# Mutations in an antibody Fv against ribosomal protein uL24

The site on the large ribosomal subunit protein uL24 from Planctomycetota posed a problem of mixed chemistry. Small nonpolar residues and exposed loop backbone lay among lysines, arginines and glutamates, so a binder had to cover the former without burying unpaired charges.

Target sequence: MKIKKGDSVVIVTGDEKGPAVRKVVSVVDGGRKLVIEGVNRAFKHVRRGHPKSPQGGRLQVERPIDASNVKLHCGGCNSPVRVGYRFTDDGAKERFCKKCGAGAGVISPAKARYAKS

Starting Fv: VH: EVQLQESGPSLVKPSQTLSLTCSVTGDSSSSDYWSWIRKFPGNKLEYMGYISYSGGTFYHPSLKSRISITRDTSKNQYYLQLNSVTTEDTATYYCASESFDVWGAGTTVTVSS VL: DIVLTQSPATLSVTPGDSVSLSCRASQSVSDFLHWYQQKSHESPRLLIKYASTLVSGIPSRFSGSGSGTDFTLSINSVETEDFGMYFCQQLFPGPYTFGGGTKLEIK

Binder residues carry H: (heavy chain) or L: (light chain), target residues have no prefix, and numbering is sequential along each chain. All structures and outcomes were computed, and none was measured in a lab.

In the starting model, H:D32 and H:E98 formed salt bridges with R22, L:D31 paired with K17, and several light-chain side chains gathered around P19.

1. H:S99N, L:F32W and L:G94L together gave a far better predicted binder than the start. In CDR-L1, phenylalanine had covered K17, G18 and P19, and the larger tryptophan also reached the strand residues V10 and V12. In CDR-L3, L:L94 turned a glancing contact with N78 into packing and a hydrogen bond between backbones, while H:N99 only grazed G18 and P19. Elsewhere, H:Y33 gained a hydrogen bond to the V21 backbone and H:S54 lost one to E37. Greater nonpolar burial probably helped, though no mutation was isolated. All three were carried forward.

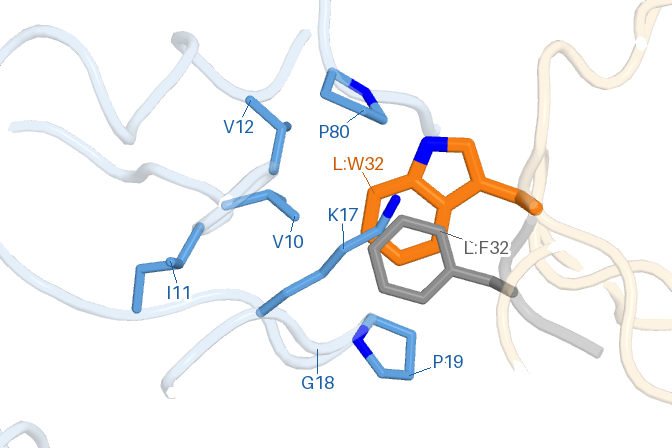
L:F32W near V10, V12 and K17 to P19, with the old side chain gray, the new one orange and target residues blue. Only one of the repeated predictions is pictured each time, with dashes for its possible hydrogen bonds; only those that persist from model to model count as bonds in the text.

2. With H:Y33F, H:N99Q and L:D31G, predicted affinity fell far below that of the best design so far. H:F33 still lay against A20 but lacked the hydroxyl that had bonded to V21, and H:Q99 gained a hydrogen bond to the K17 backbone. Glycine at L:31 removed the salt bridge to K17, a plausible but unproven cause of the drop. The mutations were discarded.

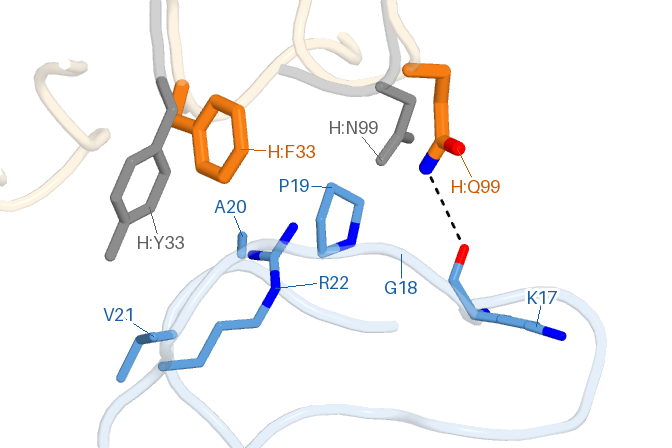
H:Y33F and H:N99Q beside target residues K17 to R22.

3. The combination of H:Y33K, L:Y50I and L:L94F was computed to be strongly unfavorable and was dropped. The original residues had each made a hydrogen bond to target backbone, at V21, K17 and N78 respectively. The variant could not be placed reliably, so its contacts were unknown. Removing two aromatic rings and bringing a lysine near R22 may both have hurt.

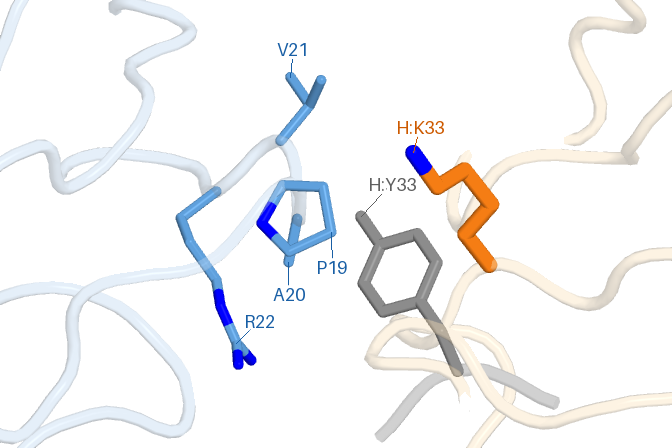
H:Y33K with P19, A20, V21 and R22.

4. L:F92E with L:L94M made a poorer predicted binder, and neither was kept. Methionine preserved leucine's contacts with N78, and glutamate rested on S79 and P80 as phenylalanine had. The contacts therefore did not explain the loss, although a carboxylate would be expected to pay more than a phenyl ring for leaving water.

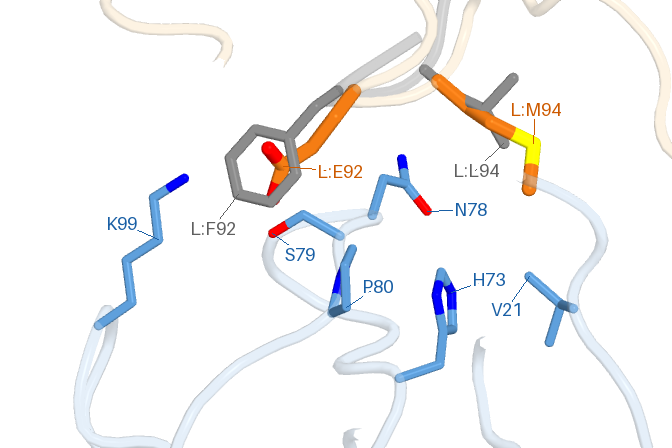
L:F92E and L:L94M near N78, S79 and P80.

5. A variant carrying L:W32L and L:L94H was predicted to bind much more weakly and was set aside. No dependable model of the complex emerged. Leucine probably could not span V10, V12 and the K17 to P19 loop as tryptophan had, but histidine may also have disturbed the packing on N78.

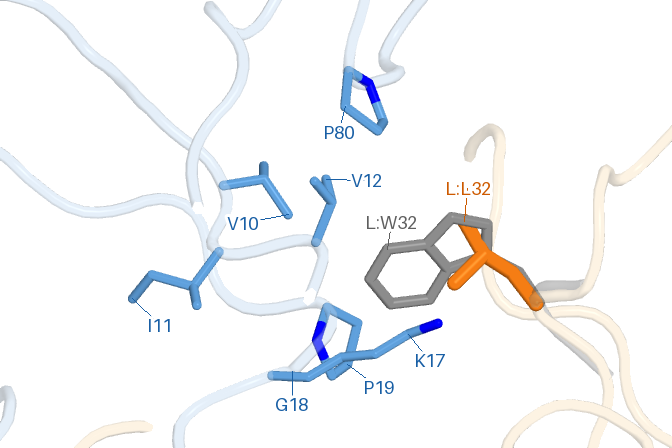
L:W32L drawn on the earlier design's pose, with V10, V12 and K17 to P19.

6. Pairing L:W32S with L:L94H sharply decreased predicted affinity, and the pair was rejected. The binding geometry was again uncertain. Small, polar serine offered little to replace tryptophan over the valines and P19. Because this trial and the previous one shared L:L94H, neither separated the two positions.

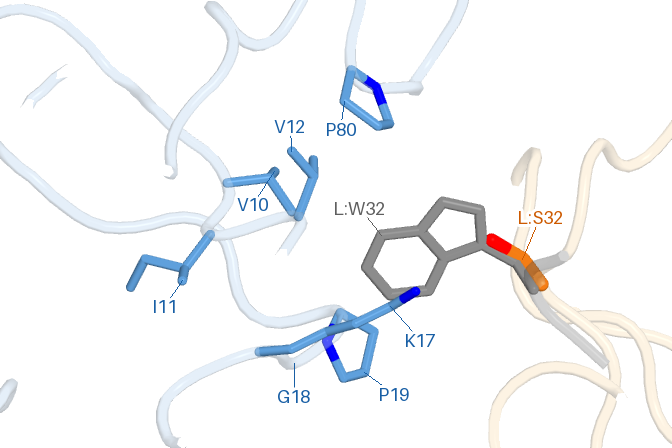
L:W32S overlaid on the earlier design's pose, beside V10, V12 and K17 to P19.

7. H:N99Y and L:L91E produced a far poorer predicted binder and were not retained. Previously, L:L91 had packed against P19, with H:N99 at the fringe of the same loop. With no trustworthy placement for the variant, a charge against the nonpolar proline and crowding by tyrosine remained only possible explanations.

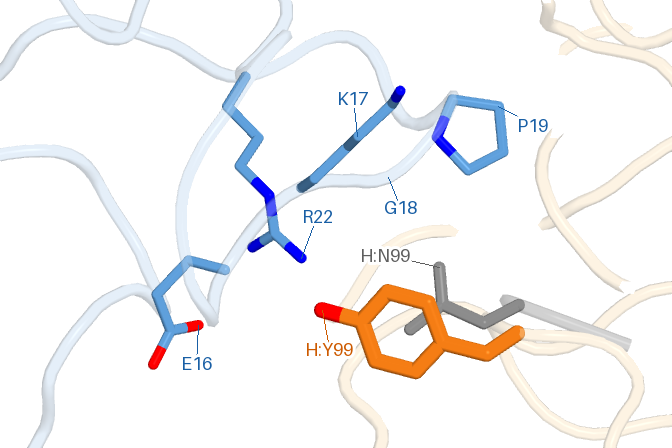
H:N99Y with E16 to P19 and R22.

8. Introducing L:Y50Q, L:L91K and L:Y96V caused a large decrease in predicted affinity, leaving the best design so far unchanged. L:Y50 in CDR-L2 had lain along K17 and bonded to its backbone, while L:L91 and, marginally, L:Y96 had touched P19. The new contacts could not be established. Lost aromatic surface and an added positive charge near a basic target site were both plausible costs.

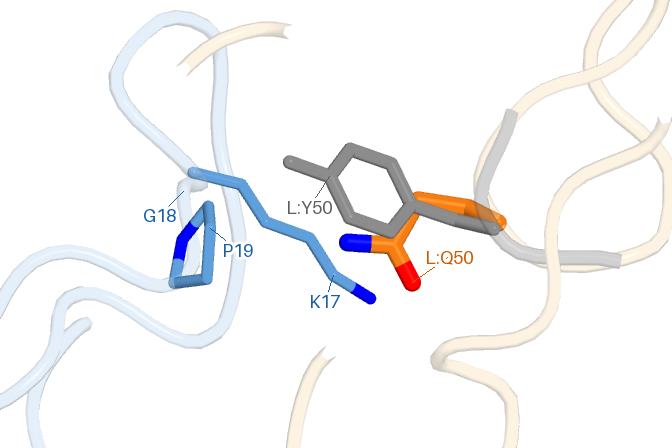
L:Y50Q placed on the earlier design's pose, with K17, G18 and P19.

9. L:Q27L, L:D31S and L:F92E were computed to be unfavorable together and were left behind. Leucine lost a faint contact with K99, serine merely brushed K17 where aspartate had formed a salt bridge, and glutamate stayed on S79 and P80. Losing L:D31 and introducing L:E92 had each now accompanied two setbacks, though never alone.

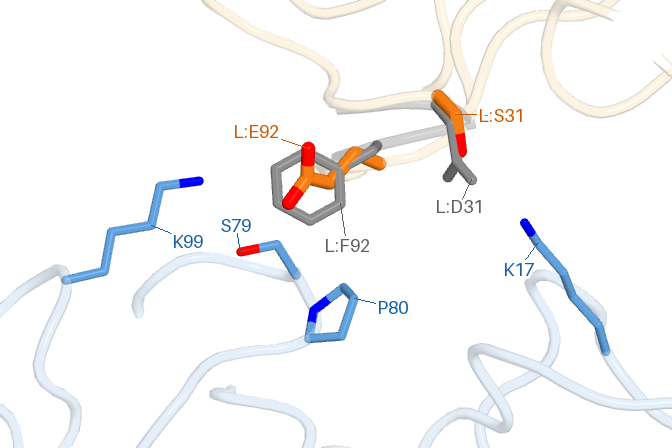
L:F92E and L:D31S with K17, S79, P80 and K99.

10. After H:S54Y and L:S30E, the Fv was predicted to bind more tightly. Neither serine had held a steady contact. The tyrosine in CDR-H2 reached across to pack against E37 and hydrogen-bond to R41, while the glutamate just approached K71. L:Y96 also gained a hydrogen bond to the P19 backbone. Longer reach and complementary charge may both have contributed, and this became the best design so far.

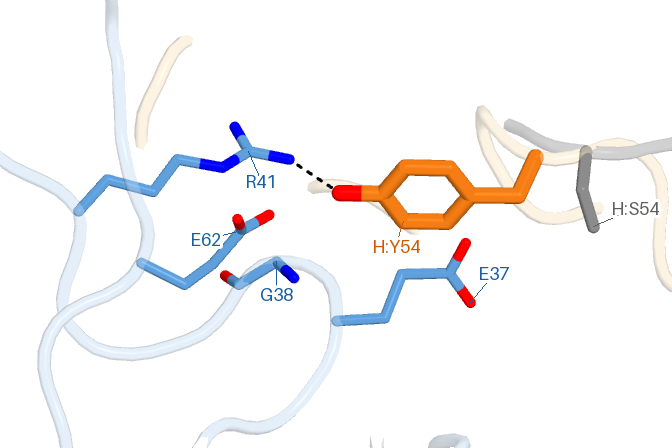
H:S54Y among E37, G38, R41 and E62.

11. L:L91F and L:P93S left predicted affinity about the same. Phenylalanine covered P19 as leucine had. Serine hydrogen-bonded to the backbone of C77 and N78, which proline had only skimmed, and L:E30 formed a salt bridge with K71. These polar gains may have done little more than replace bonds to water. The pair was not adopted.

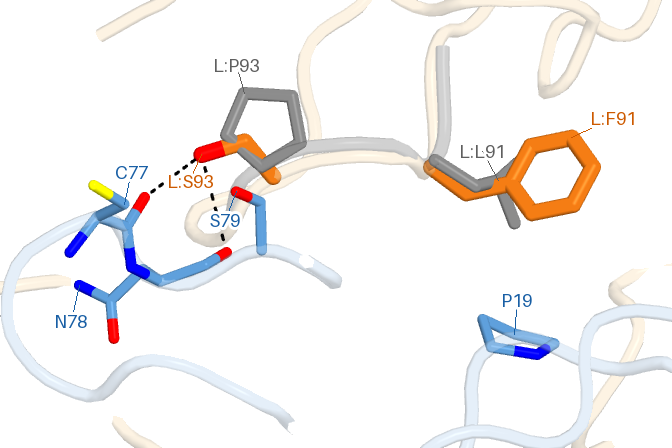
L:P93S and L:L91F with P19 and C77 to S79.

12. H:E98Q with L:L91V was computed to be roughly neutral and was not carried forward. In CDR-H3, the salt bridge to R22 became a hydrogen bond, and valine maintained the contact with P19. A neutral amide apparently sufficed, perhaps because H:D32 still balanced the arginine's charge.

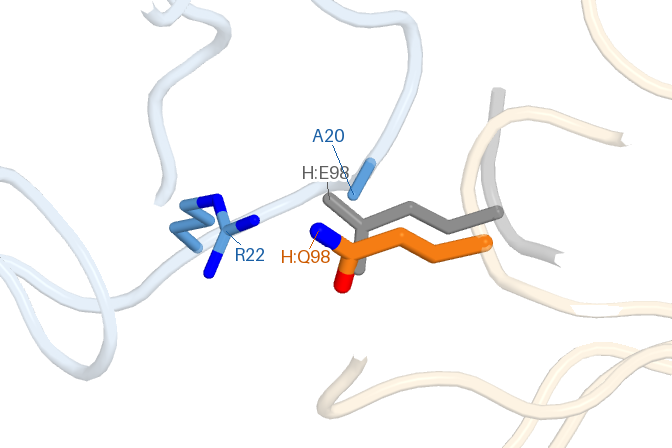
H:E98Q beside A20 and R22.

13. H:S29L and H:Y33W yielded a comparable predicted binder, so the best design so far stood. H:L29 packed against F43 and bonded through its backbone to R41, which serine had scarcely reached. Tryptophan kept A20 and added P19 but gave up tyrosine's bond to V21. Broader contact from CDR-H1 thus brought no evident benefit.

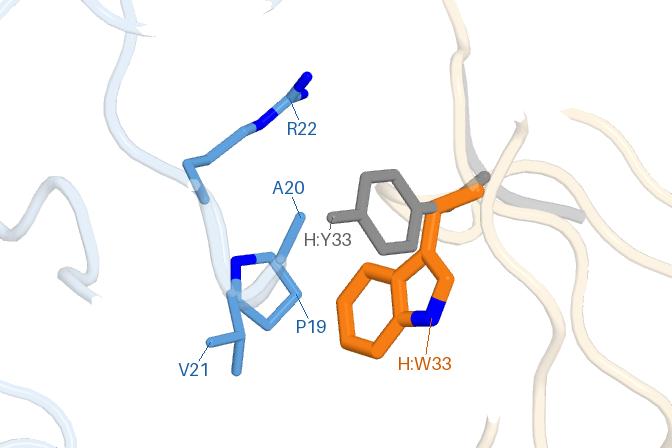
H:Y33W alongside P19 to R22.

14. Predicted affinity hardly moved with H:F100M and L:Y96V, and neither was kept. Both positions let go of P19, ending a marginal contact from H:F100 and the hydrogen bond from L:Y96. New packing of H:E98 on A20, L:W32 on P80 and L:F92 on V10 may have compensated.

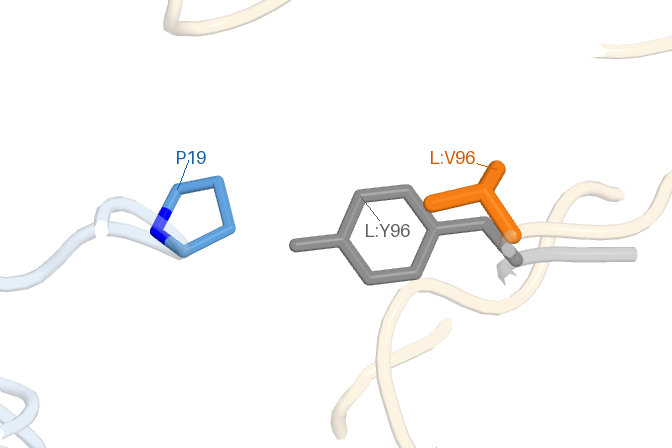
L:Y96V next to P19.

15. H:Y33F combined with L:P93A increased predicted affinity, and both were kept. Phenylalanine lost the bond to V21 but packed against R22 as well as A20. Alanine skimmed C77 to S79 just as proline had, and L:E30 paired with K71, as it had without benefit in trial 11. The contacts did not single out a cause. The hydroxyl was dispensable here, however, which suggested that the loss in trial 2 involved the other mutations.

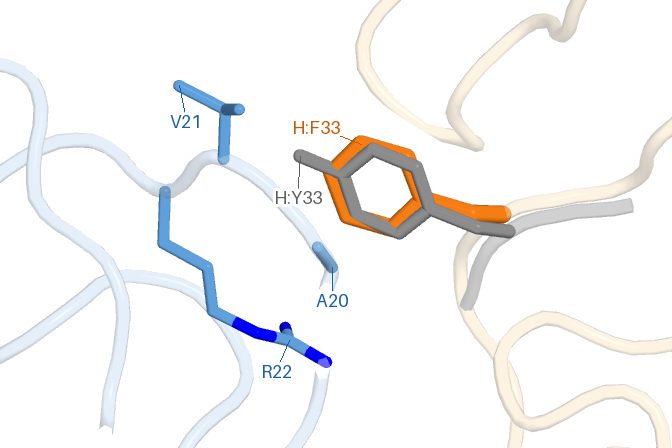
H:Y33F with A20, V21 and R22.

The best design overall came from trial 15 and carried H:Y33F, H:S54Y, H:S99N, L:S30E, L:F32W, L:P93A and L:G94L. It was a far better predicted binder than the start, with a confidently modelled interface.

Final Fv: VH: EVQLQESGPSLVKPSQTLSLTCSVTGDSSSSDFWSWIRKFPGNKLEYMGYISYYGGTFYHPSLKSRISITRDTSKNQYYLQLNSVTTEDTATYYCASENFDVWGAGTTVTVSS VL: DIVLTQSPATLSVTPGDSVSLSCRASQSVEDWLHWYQQKSHESPRLLIKYASTLVSGIPSRFSGSGSGTDFTLSINSVETEDFGMYFCQQLFALPYTFGGGTKLEIK

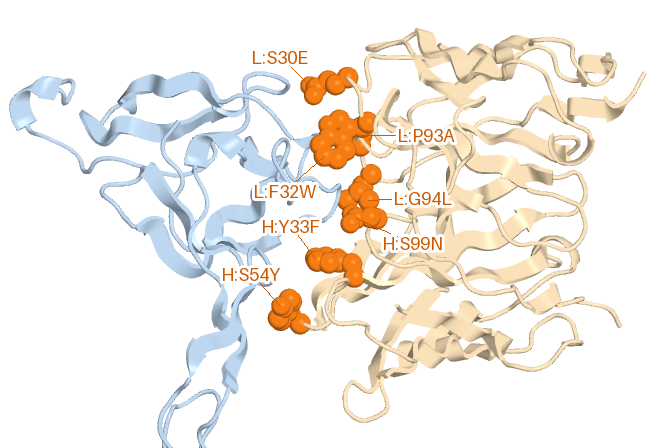
The whole final complex, with the target pale blue, the binder pale orange and side chains that differ from the start as orange spheres.

The predictions favored a nonpolar center over V10, V12 and the K17 to A20 loop: tryptophan at L:32, tyrosine at L:50, an aromatic ring at H:33, and leucine, valine or phenylalanine at L:91. On the flanks, they favored L:F92 and L:L94 along N78 to P80, and H:Y54 against E37 and R41. Acidic residues met the surrounding positive charges, with L:D31 at K17, L:E30 at K71 and H:D32 at R22 and R41, while H:98 accepted glutamate or glutamine. As the mutations always came in groups, these preferences were inferences. The predictions disfavored combinations that shrank L:W32, replaced L:Y50, removed the acid at L:31, or put a charge at H:33, L:91 or L:92.